The target is a GCN5-related N-acetyltransferase from Bacillota.

Target sequence: MNLRDIKEGDAGQILELVKICGPYVAPYNVYAYWILENYYSSTCKVVEDLNRIIGYVSGMPSVDKGTLFIWQICVHNDYRGKGVATLLLDSLFKKAKEYMFEKIELSISESNYASQKLFKNYSEKNNLKIIEINRCVFGDITEIVYEISLT

Starting minibinder sequence: MIRKRKRRIKIDKETYTVEQLSGEFSPEEVKALANQYEFLGPPFRDEETGELRWLAIFFLLEKEN

Co-folded model of the target and the binder:
């Protein structure tokens, strides 16, 4: 398995991965992923195996001081339980520290227990403080906004 | 200020026309546009009002034959 930054040409494969990662990672049209590879490549990571993208995480700097926002993370079902998510997060958090970000923010559906556990366990293992800072309601869905301190 | 742009791009050997709106959006504008557009851009808080806003790109994509 090979970890790298997102690069030009990845958009289609990332979209195909996201399409099969449901239900909590919604596929956007391919232009979203083209934007990532052209404007956010330094804060987006992929894991490849046998020339296939099987894991992906996207981060976008916020106007809020020192904040990197995680938009999506997903791992191919056949690669779950093999440390792929941890590899993606290790790489992104290292990049965030190198770029002098002070915190990472993300929103997770209230019903997405696996993702909440992932980020809480990751934070605990790395001695990082994670707190809920907001909740946003979108129709029937409640999103919990988490902040993870990098200092 | 919201800026409208139409562009033609090629992704994975397919050609698309993209209509995009970019700039700073209020929660009401996001809600209104999200019915037809997808968007990227994290939220932020307005320094003066504390109101949640978005610096974002909203886009509609149409595949060309």
């Amino acid at each position: 398995m090979n970890l790298r930054d997102i690069k030009e040409g990845d958009a289609g494969q990332i979209l195909e991965l996201v399409k099969i990662c449901g239900p909590y990672v919604a596929p956007y049209n391919v232009y979203a992923y083209w934007i990532l590879e052209n404007y956010y490549s330094s804060t987006c990571k992929v894991v490849e195996d046998l020339n296939r993208i099987i894991g992906y995480v996207s981060g976008m700097p916020s106007v809020d001081k020192g904040t990197l926002f995680i938009w999506q993370i997903c791992v191919h079902n056949d690669y779950r339980g093999k440390g792929v998510a941890t590899l993606l997060l290790d790489s992104l958090f290292k990049k965030a520290k190198e770029y002098m970000f002070e915190k990472i923010e993300l929103s997770i559906s209230e019903s997405n227990y696996a993702s909440q556990k992932l980020f809480k366990n990751y934070s605990e293992k790395n001695n990082l403080k994670i707190i809920e800072i907001n909740r946003c309601v979108f129709g029937d869905i409640t999103e919990i906004v988490y902040e993870i301190s990098l200092t | 200020m919201i800026r409208k742009r139409k562009r033609r791009i090629k992704i994975d050997k397919e050609t698309y026309t993209v209509e995009q709106l970019s700039g700073e959006f209020s929660p009401e504008e996001v809600k209104a546009l999200a019915n037809q557009y997808e968007f990227l851009g994290p939220p932020f808080r307005d320094e003066e009002t504390g109101e949640l806003r978005w610096l974002a790109i909203f886009f509609l994509l149409e595949k060309e034959n």

All structures and effects on binding described here are computed predictions, not measurements.

## Step 1: Positions 12 and 57

Asp12→Ile/Ile57→Trp in the binder is a large predicted loss for binding. Asp12, in a loop, hydrogen-bonds to the backbone of target Gly12, whereas isoleucine can only rest against it. On strand 5, Trp57 keeps the contact with target Ile35 but reaches no new partner for its extra bulk. Either change could be responsible, and the starting design remains the current lead.

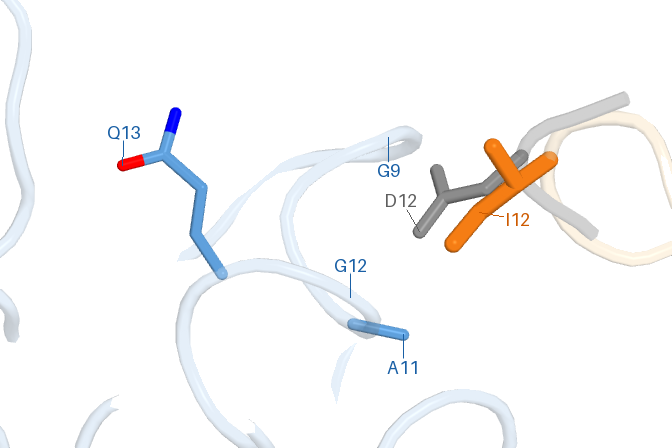
Asp12→Ile near target Gly9, Ala11, Gly12 and Gln13, with the old side chain gray, the new one orange and target residues blue. These views use one predicted model apiece and draw its polar contacts as dashes; a bond that most other predictions lack is treated as absent in the text.

## Step 2: Positions 7, 38 and 61

With Arg7→His/Glu38→Asp/Leu61→Tyr, predicted binding weakens sharply. In the current lead, Arg7 hydrogen-bonds to target Tyr31 and lies against Trp34, Glu38 hydrogen-bonds to target Asn29, and Leu61 touches both Asn29 and Tyr31. Histidine and aspartate may be too short to preserve the polar links, but the variant cannot be placed reliably, so this is conjecture. It is discarded.

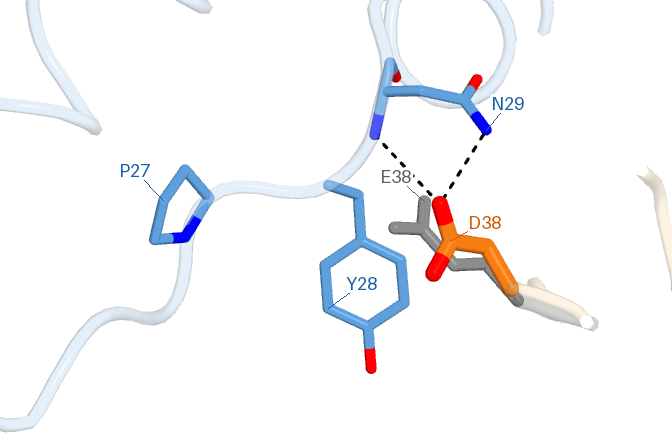
Glu38→Asp beside target Pro27, Tyr28 and Asn29.

## Step 3: Position 9

The interaction made by the Ile9→Val variant keeps the predicted strength of the current lead. Both branched side chains reach from strand 1 to target Tyr31 and Trp34, so isoleucine's extra carbon appears dispensable against these rings. Ile9 stays for now.

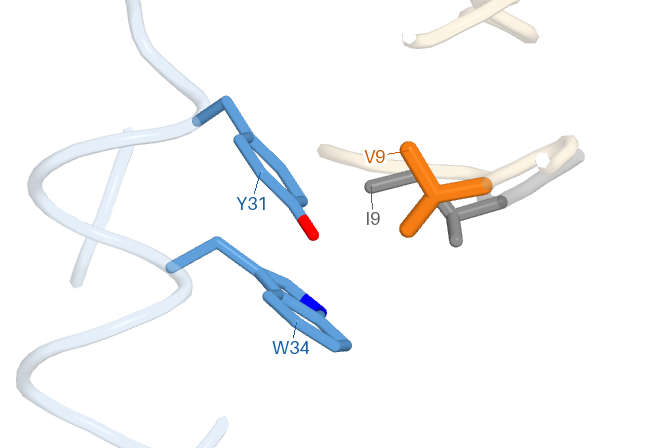
Ile9→Val against target Tyr31 and Trp34.

## Step 4: Position 39

Phe39→Leu is a large loss for modelled binding. Phe39, on strand 3, only grazes target Tyr28. Leu39 forms a backbone hydrogen bond to it, and binder Leu40 picks up target Met60. However, binder Pro42 loses Met60, and binder Ile57 and Phe59 lose target Ile35. The phenyl ring may support the shape of the binding sheet, and it is retained.

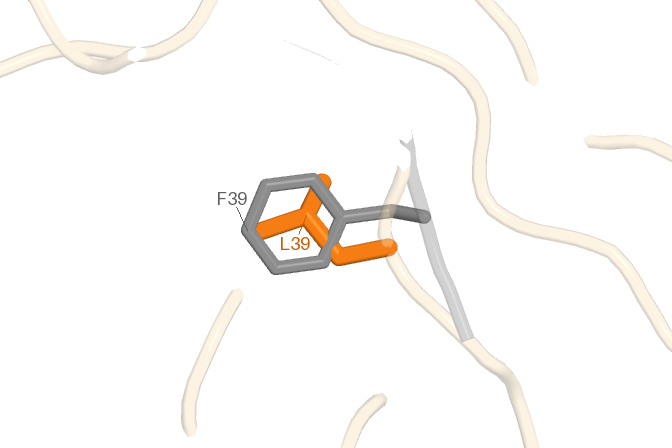
Phe39→Leu, with no target residue close enough to be drawn.

## Step 5: Positions 9, 40 and 55

With Ile9→Val/Leu40→Ile/Leu55→Ser, predicted binding improves. Val9 again meets target Tyr31 and Trp34. On strand 3, Ile40 keeps target Ile35 and Trp71 and trades Ala32 for Met60, which binder Pro42 relinquishes. Ser55, on strand 5, largely gives up leucine's contact with target Val63.

Since Val9 is neutral alone, the benefit probably comes from the other substitutions. Isoleucine suits β-strands and may fit this hydrophobic patch better, though its effect is not separated from that of Ser55. All three enter the current lead.

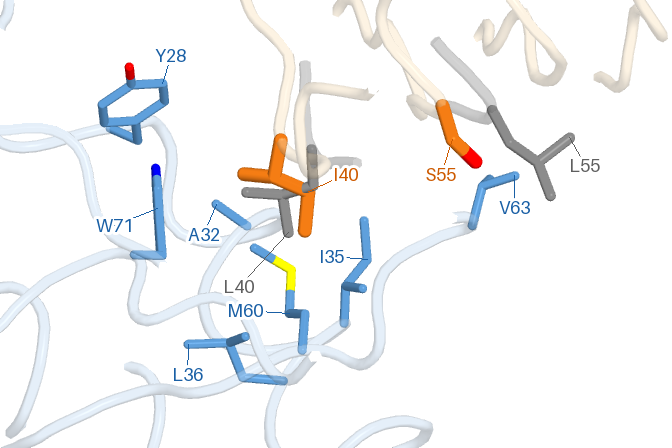
Leu40→Ile/Leu55→Ser with target Tyr28, Ala32, Ile35, Leu36, Met60, Val63 and Trp71.

## Step 6: Positions 16 and 18

The interaction made by the Tyr16→Asn/Val18→Leu variant loses much of the current lead's predicted strength. These strand 2 residues normally cover target Val30 and Tyr31, respectively. Asparagine offers less nonpolar surface and leucine may crowd the tyrosine, but no dependable complex emerges to test either idea. Neither is kept.

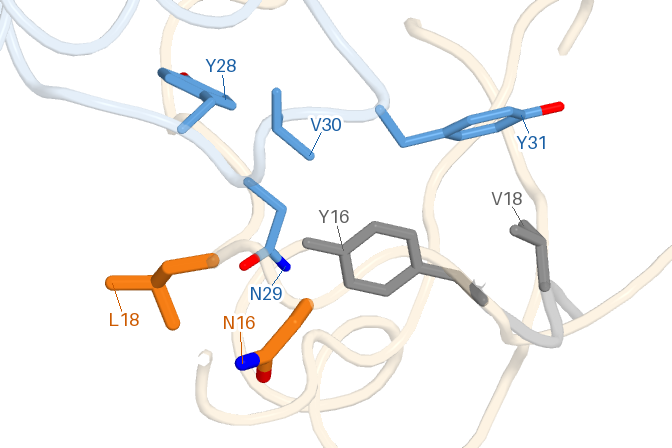
Tyr16→Asn/Val18→Leu, overlaid on the earlier design's pose, near target Tyr28, Asn29, Val30 and Tyr31.

## Step 7: Positions 11, 38 and 59

Ile11→Phe/Glu38→Leu/Phe59→Ile is computed to be a large loss for binding. In the current lead, Ile11 sits among target Val30, Tyr31 and Trp34, while Phe59 spans target Asn29, Tyr31, Ala32 and Ile35. The variant enlarges the first, shrinks the second and removes the carboxylate that Glu38 offers to Asn29. Its position on the target is uncertain, so the cause is unresolved. The current lead stands.

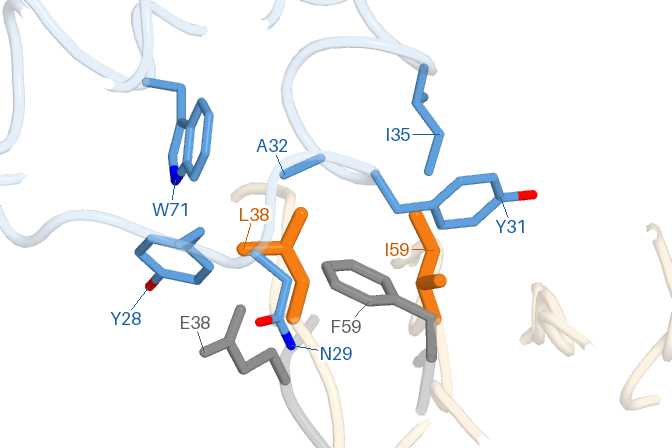
Glu38→Leu/Phe59→Ile, overlaid on the earlier design's pose, with target Tyr28, Asn29, Tyr31, Ala32, Ile35 and Trp71.

## Step 8: Positions 13 and 18

With Lys13→Asn/Val18→Gln, predicted binding weakens greatly, and no reliable binding mode is found. Lys13 lies in a loop without a lasting target contact, so suspicion falls on Val18, which touches target Tyr31. Taken with step 6, this hints at a need for a compact nonpolar side chain, though position 18 is never changed alone. The variant is dropped.

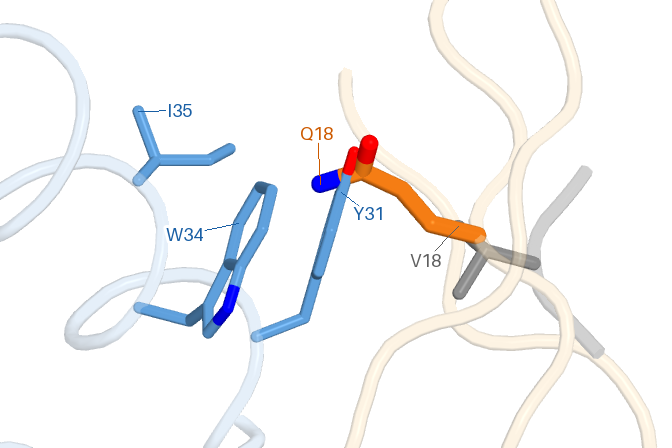
Val18→Gln, overlaid on the earlier design's pose, near target Tyr31, Trp34 and Ile35.

## Step 9: Positions 57 and 61

The interaction made by the Ile57→His/Leu61→Phe variant is predicted to be far weaker than that of the current lead. His57 still touches target Ile35, but with a more polar surface. Phe61 keeps target Asn29 and loses Tyr31, against which binder Gln20 now rests. Rings may fit these strand 5 sites poorly, consistent with steps 1 and 2. Neither substitution is adopted.

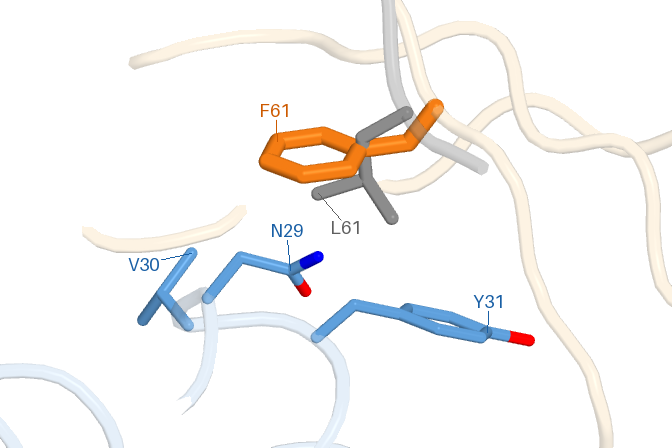
Leu61→Phe beside target Asn29, Val30 and Tyr31.

## Step 10: Positions 27 and 60

Pro27→Leu/Leu60→Lys is a predicted gain for binding. Pro27, in the binder's helix, has no persistent partner, but Leu27 reaches target Cys136 and Phe138. Binder Leu52 and Trp54 also engage target Asn134 and Cys136, respectively, and Pro42 regains Met60, although Phe59 loses Ile35. Position 60, on strand 5, makes no stable contact as either residue.

The gain plausibly reflects a broader interface along this target strand, though an indirect contribution from Lys60 cannot be excluded. Both substitutions join the current lead.

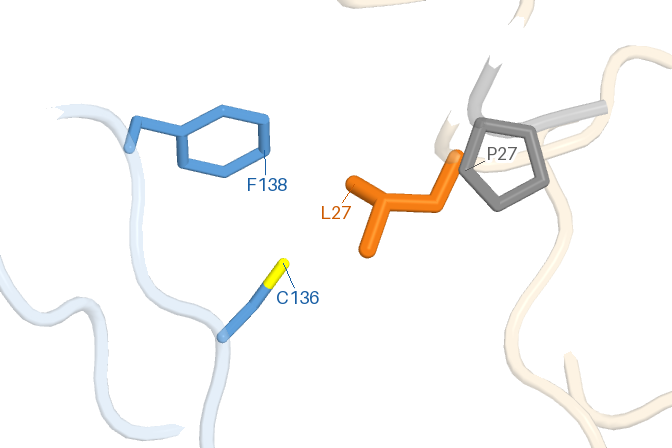
Pro27→Leu next to target Cys136 and Phe138.

## Step 11: Position 12

With Asp12→Ser, modelled binding holds steady. Serine loses the hydrogen bond to the backbone of target Gly12 and scarcely reaches that residue. The bond therefore seems to matter little, and its loss alone is unlikely to explain step 1. Asp12 stays.

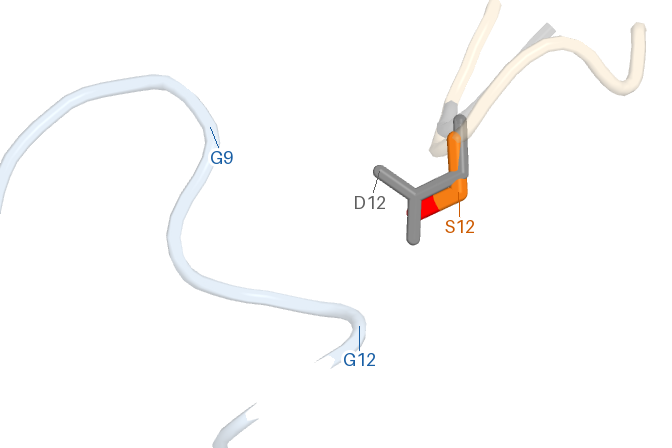
Asp12→Ser near target Gly9 and Gly12.

## Step 12: Position 52

The interaction made by the Leu52→Asp variant loses predicted strength against the current lead. Leu52, on strand 5, lies across target Asn134 and Cys136, whereas aspartate only brushes Asn134. Binder Leu27 also loses target Phe138, and Trp54 loses Cys136. A short, charged side chain that is costly to strip of water probably suits this surface poorly. Leu52 is retained.

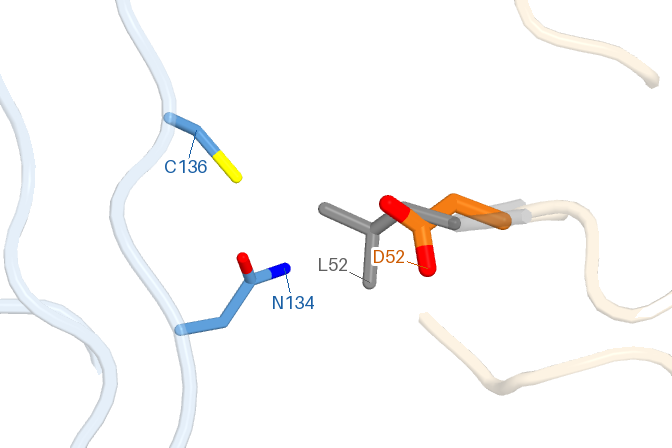
Leu52→Asp beside target Asn134 and Cys136.

## Step 13: Position 44

Phe44→Tyr is predicted to be binding-neutral. Either ring extends from strand 4 to target Val63, and the added hydroxyl finds no hydrogen-bond partner on the target. Binder Phe59 recovers target Ile35 without evident benefit. The current lead is unchanged.

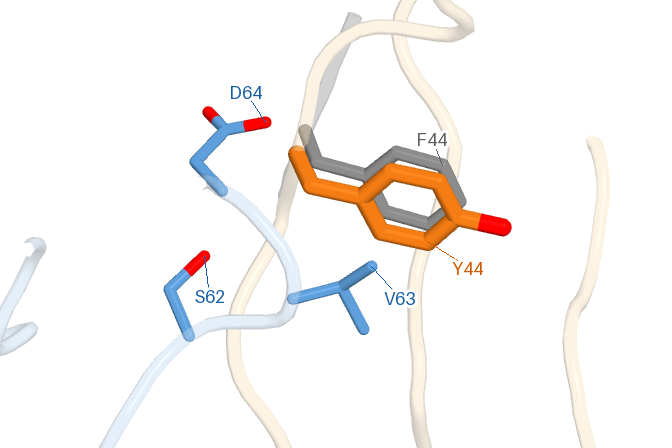
Phe44→Tyr near target Ser62, Val63 and Asp64.

## Step 14: Positions 27 and 61

With Leu27→Glu/Leu61→Met, computed binding holds steady. Glu27 gives up target Cys136 and Phe138 and just skims Val137, while flexible Met61 keeps target Asn29 and Tyr31 and adds Val30. Binder Arg45 forms a hydrogen bond to target Asn134 as Leu52 leaves it. Gains may offset losses, or leucine at 27 may matter less than step 10 suggests. Neither change is carried forward.

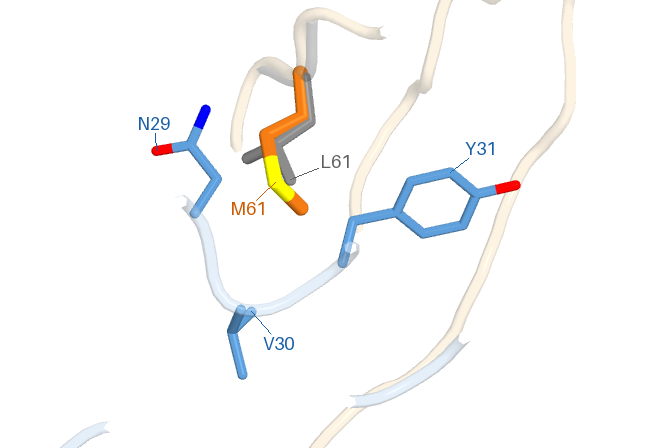
Leu61→Met against target Asn29, Val30 and Tyr31.

## Step 15: Positions 7, 44 and 45

The interaction made by the Arg7→Lys/Phe44→Tyr/Arg45→Tyr variant matches the current lead in predicted strength. Lys7 preserves the hydrogen bond to target Tyr31 and leans on that ring instead of Trp34. Tyr44 again touches target Val63. On strand 4, Tyr45 lies against target Asn134 and hydrogen-bonds to it, where arginine makes only glancing contact.

Meanwhile, binder Leu27, Leu52 and Trp54 lose target Phe138, Asn134 and Cys136, respectively, perhaps cancelling any benefit. The variant is set aside.

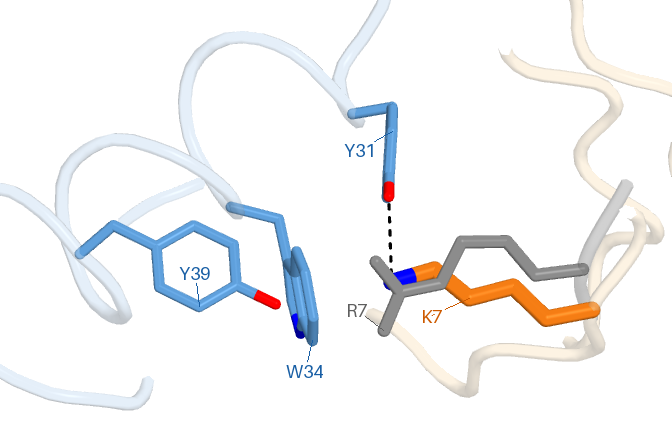
Arg7→Lys with target Tyr31, Trp34 and Tyr39.

## Step 16: Position 44

Phe44→Val is binding-neutral in the prediction. Valine still reaches target Val63, so an aromatic ring appears unnecessary. Binder Ser55 also meets Val63 and the Gly50 backbone hydrogen-bonds to target Asn134, while Pro42 loses Met60. Phe44 remains in the current lead.

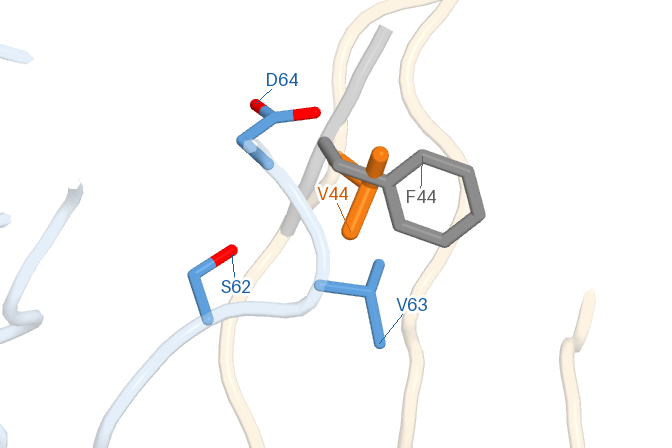
Phe44→Val near target Ser62, Val63 and Asp64.

## Step 17: Position 45

With Arg45→Glu, predicted binding improves. Arginine sits at the fringe of target Asp64, Ile133 and Asn134, whereas glutamate accepts a hydrogen bond from Asn134. The binder's Gly50 backbone also bonds to Asn134, and Leu52 extends to target Val145.

Hydrogen bonds to Asn134 bring no net gain in steps 14 to 16, so the advantage here may lie in forming them while the neighbouring nonpolar contacts survive. Glu45 enters the current lead.

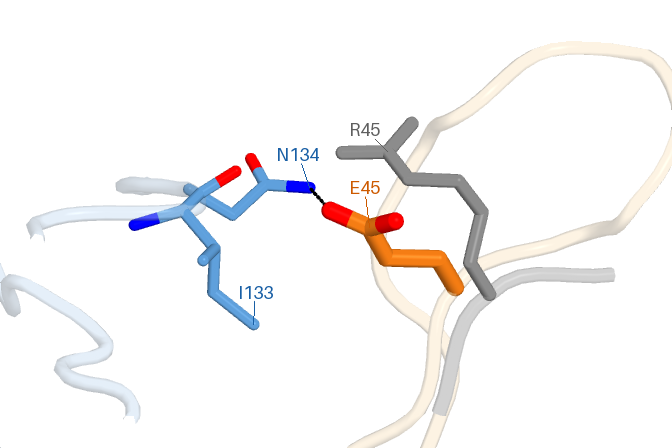
Arg45→Glu beside target Ile133 and Asn134.

## Step 18: Positions 31 and 52

The interaction made by the Lys31→Tyr/Leu52→Tyr variant loses predicted strength against the current lead. In the binder's helix, Lys31 touches target Phe138 and hydrogen-bonds to the backbone of Val137; tyrosine keeps only the Phe138 contact. Tyr52 retains leucine's partners, target Asn134, Cys136 and Val145. However, binder Val30 loses Phe138, and Glu45 and Gly50 lose their bonds to Asn134. One or both rings may disturb the local fit, and neither is kept.

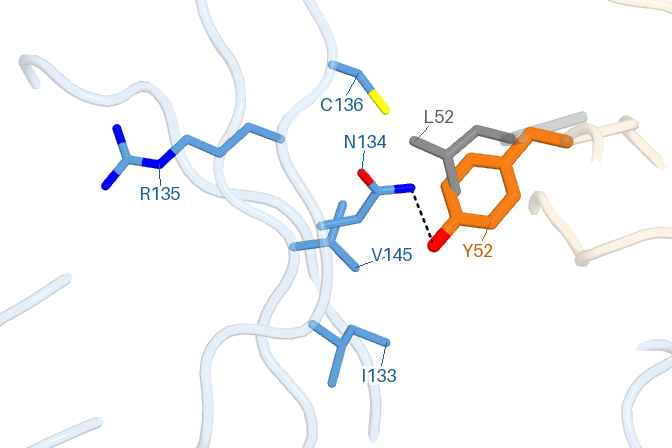
Leu52→Tyr with target Ile133, Asn134, Arg135, Cys136 and Val145.

## The final design and the target's preferences

The best design is that of step 17, carrying Ile9→Val/Pro27→Leu/Leu40→Ile/Arg45→Glu/Leu55→Ser/Leu60→Lys. Its interface is modelled with confidence, and it is predicted to bind far better than the starting design.

Final sequence: MIRKRKRRVKIDKETYTVEQLSGEFSLEEVKALANQYEFIGPPFEDEETGELRWSAIFFKLEKEN

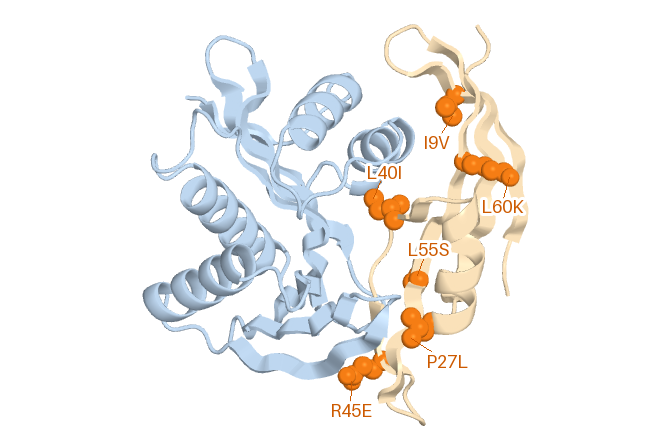
The final complex, with the target pale blue, the binder pale orange and side chains that differ from the start as orange spheres.

Around the target helix bearing Val30, Tyr31, Trp34 and Ile35, the predictions favor close nonpolar coverage. The binder supplies branched aliphatic residues at 9, 11, 18 and 57, rings at 16 and 59, and leucine or methionine at 61. Polar groups complete the fit, with Arg7 (or lysine) and Gln20 bonding to target Tyr31, and Glu38 to target Asn29.

At the patch around target Met60, Phe69 and Trp71, the predictions favor nonpolar Ile40 and Pro42, with Phe39 retained as a likely support. Along target Asn134 to Phe138, they favor Glu45 and Lys31 for hydrogen bonding, with Leu27, Val30, Leu52 and Trp54 providing nonpolar contact. Binder position 12 tolerates serine, and 44 accepts either a ring or valine.

The clearest substitutions to avoid are Phe39→Leu and Leu52→Asp, each predicted to weaken binding on its own. Replacing Val18 or Glu38, or placing rings at 57 or 61, also looks unfavorable, although that evidence comes only from combined substitutions.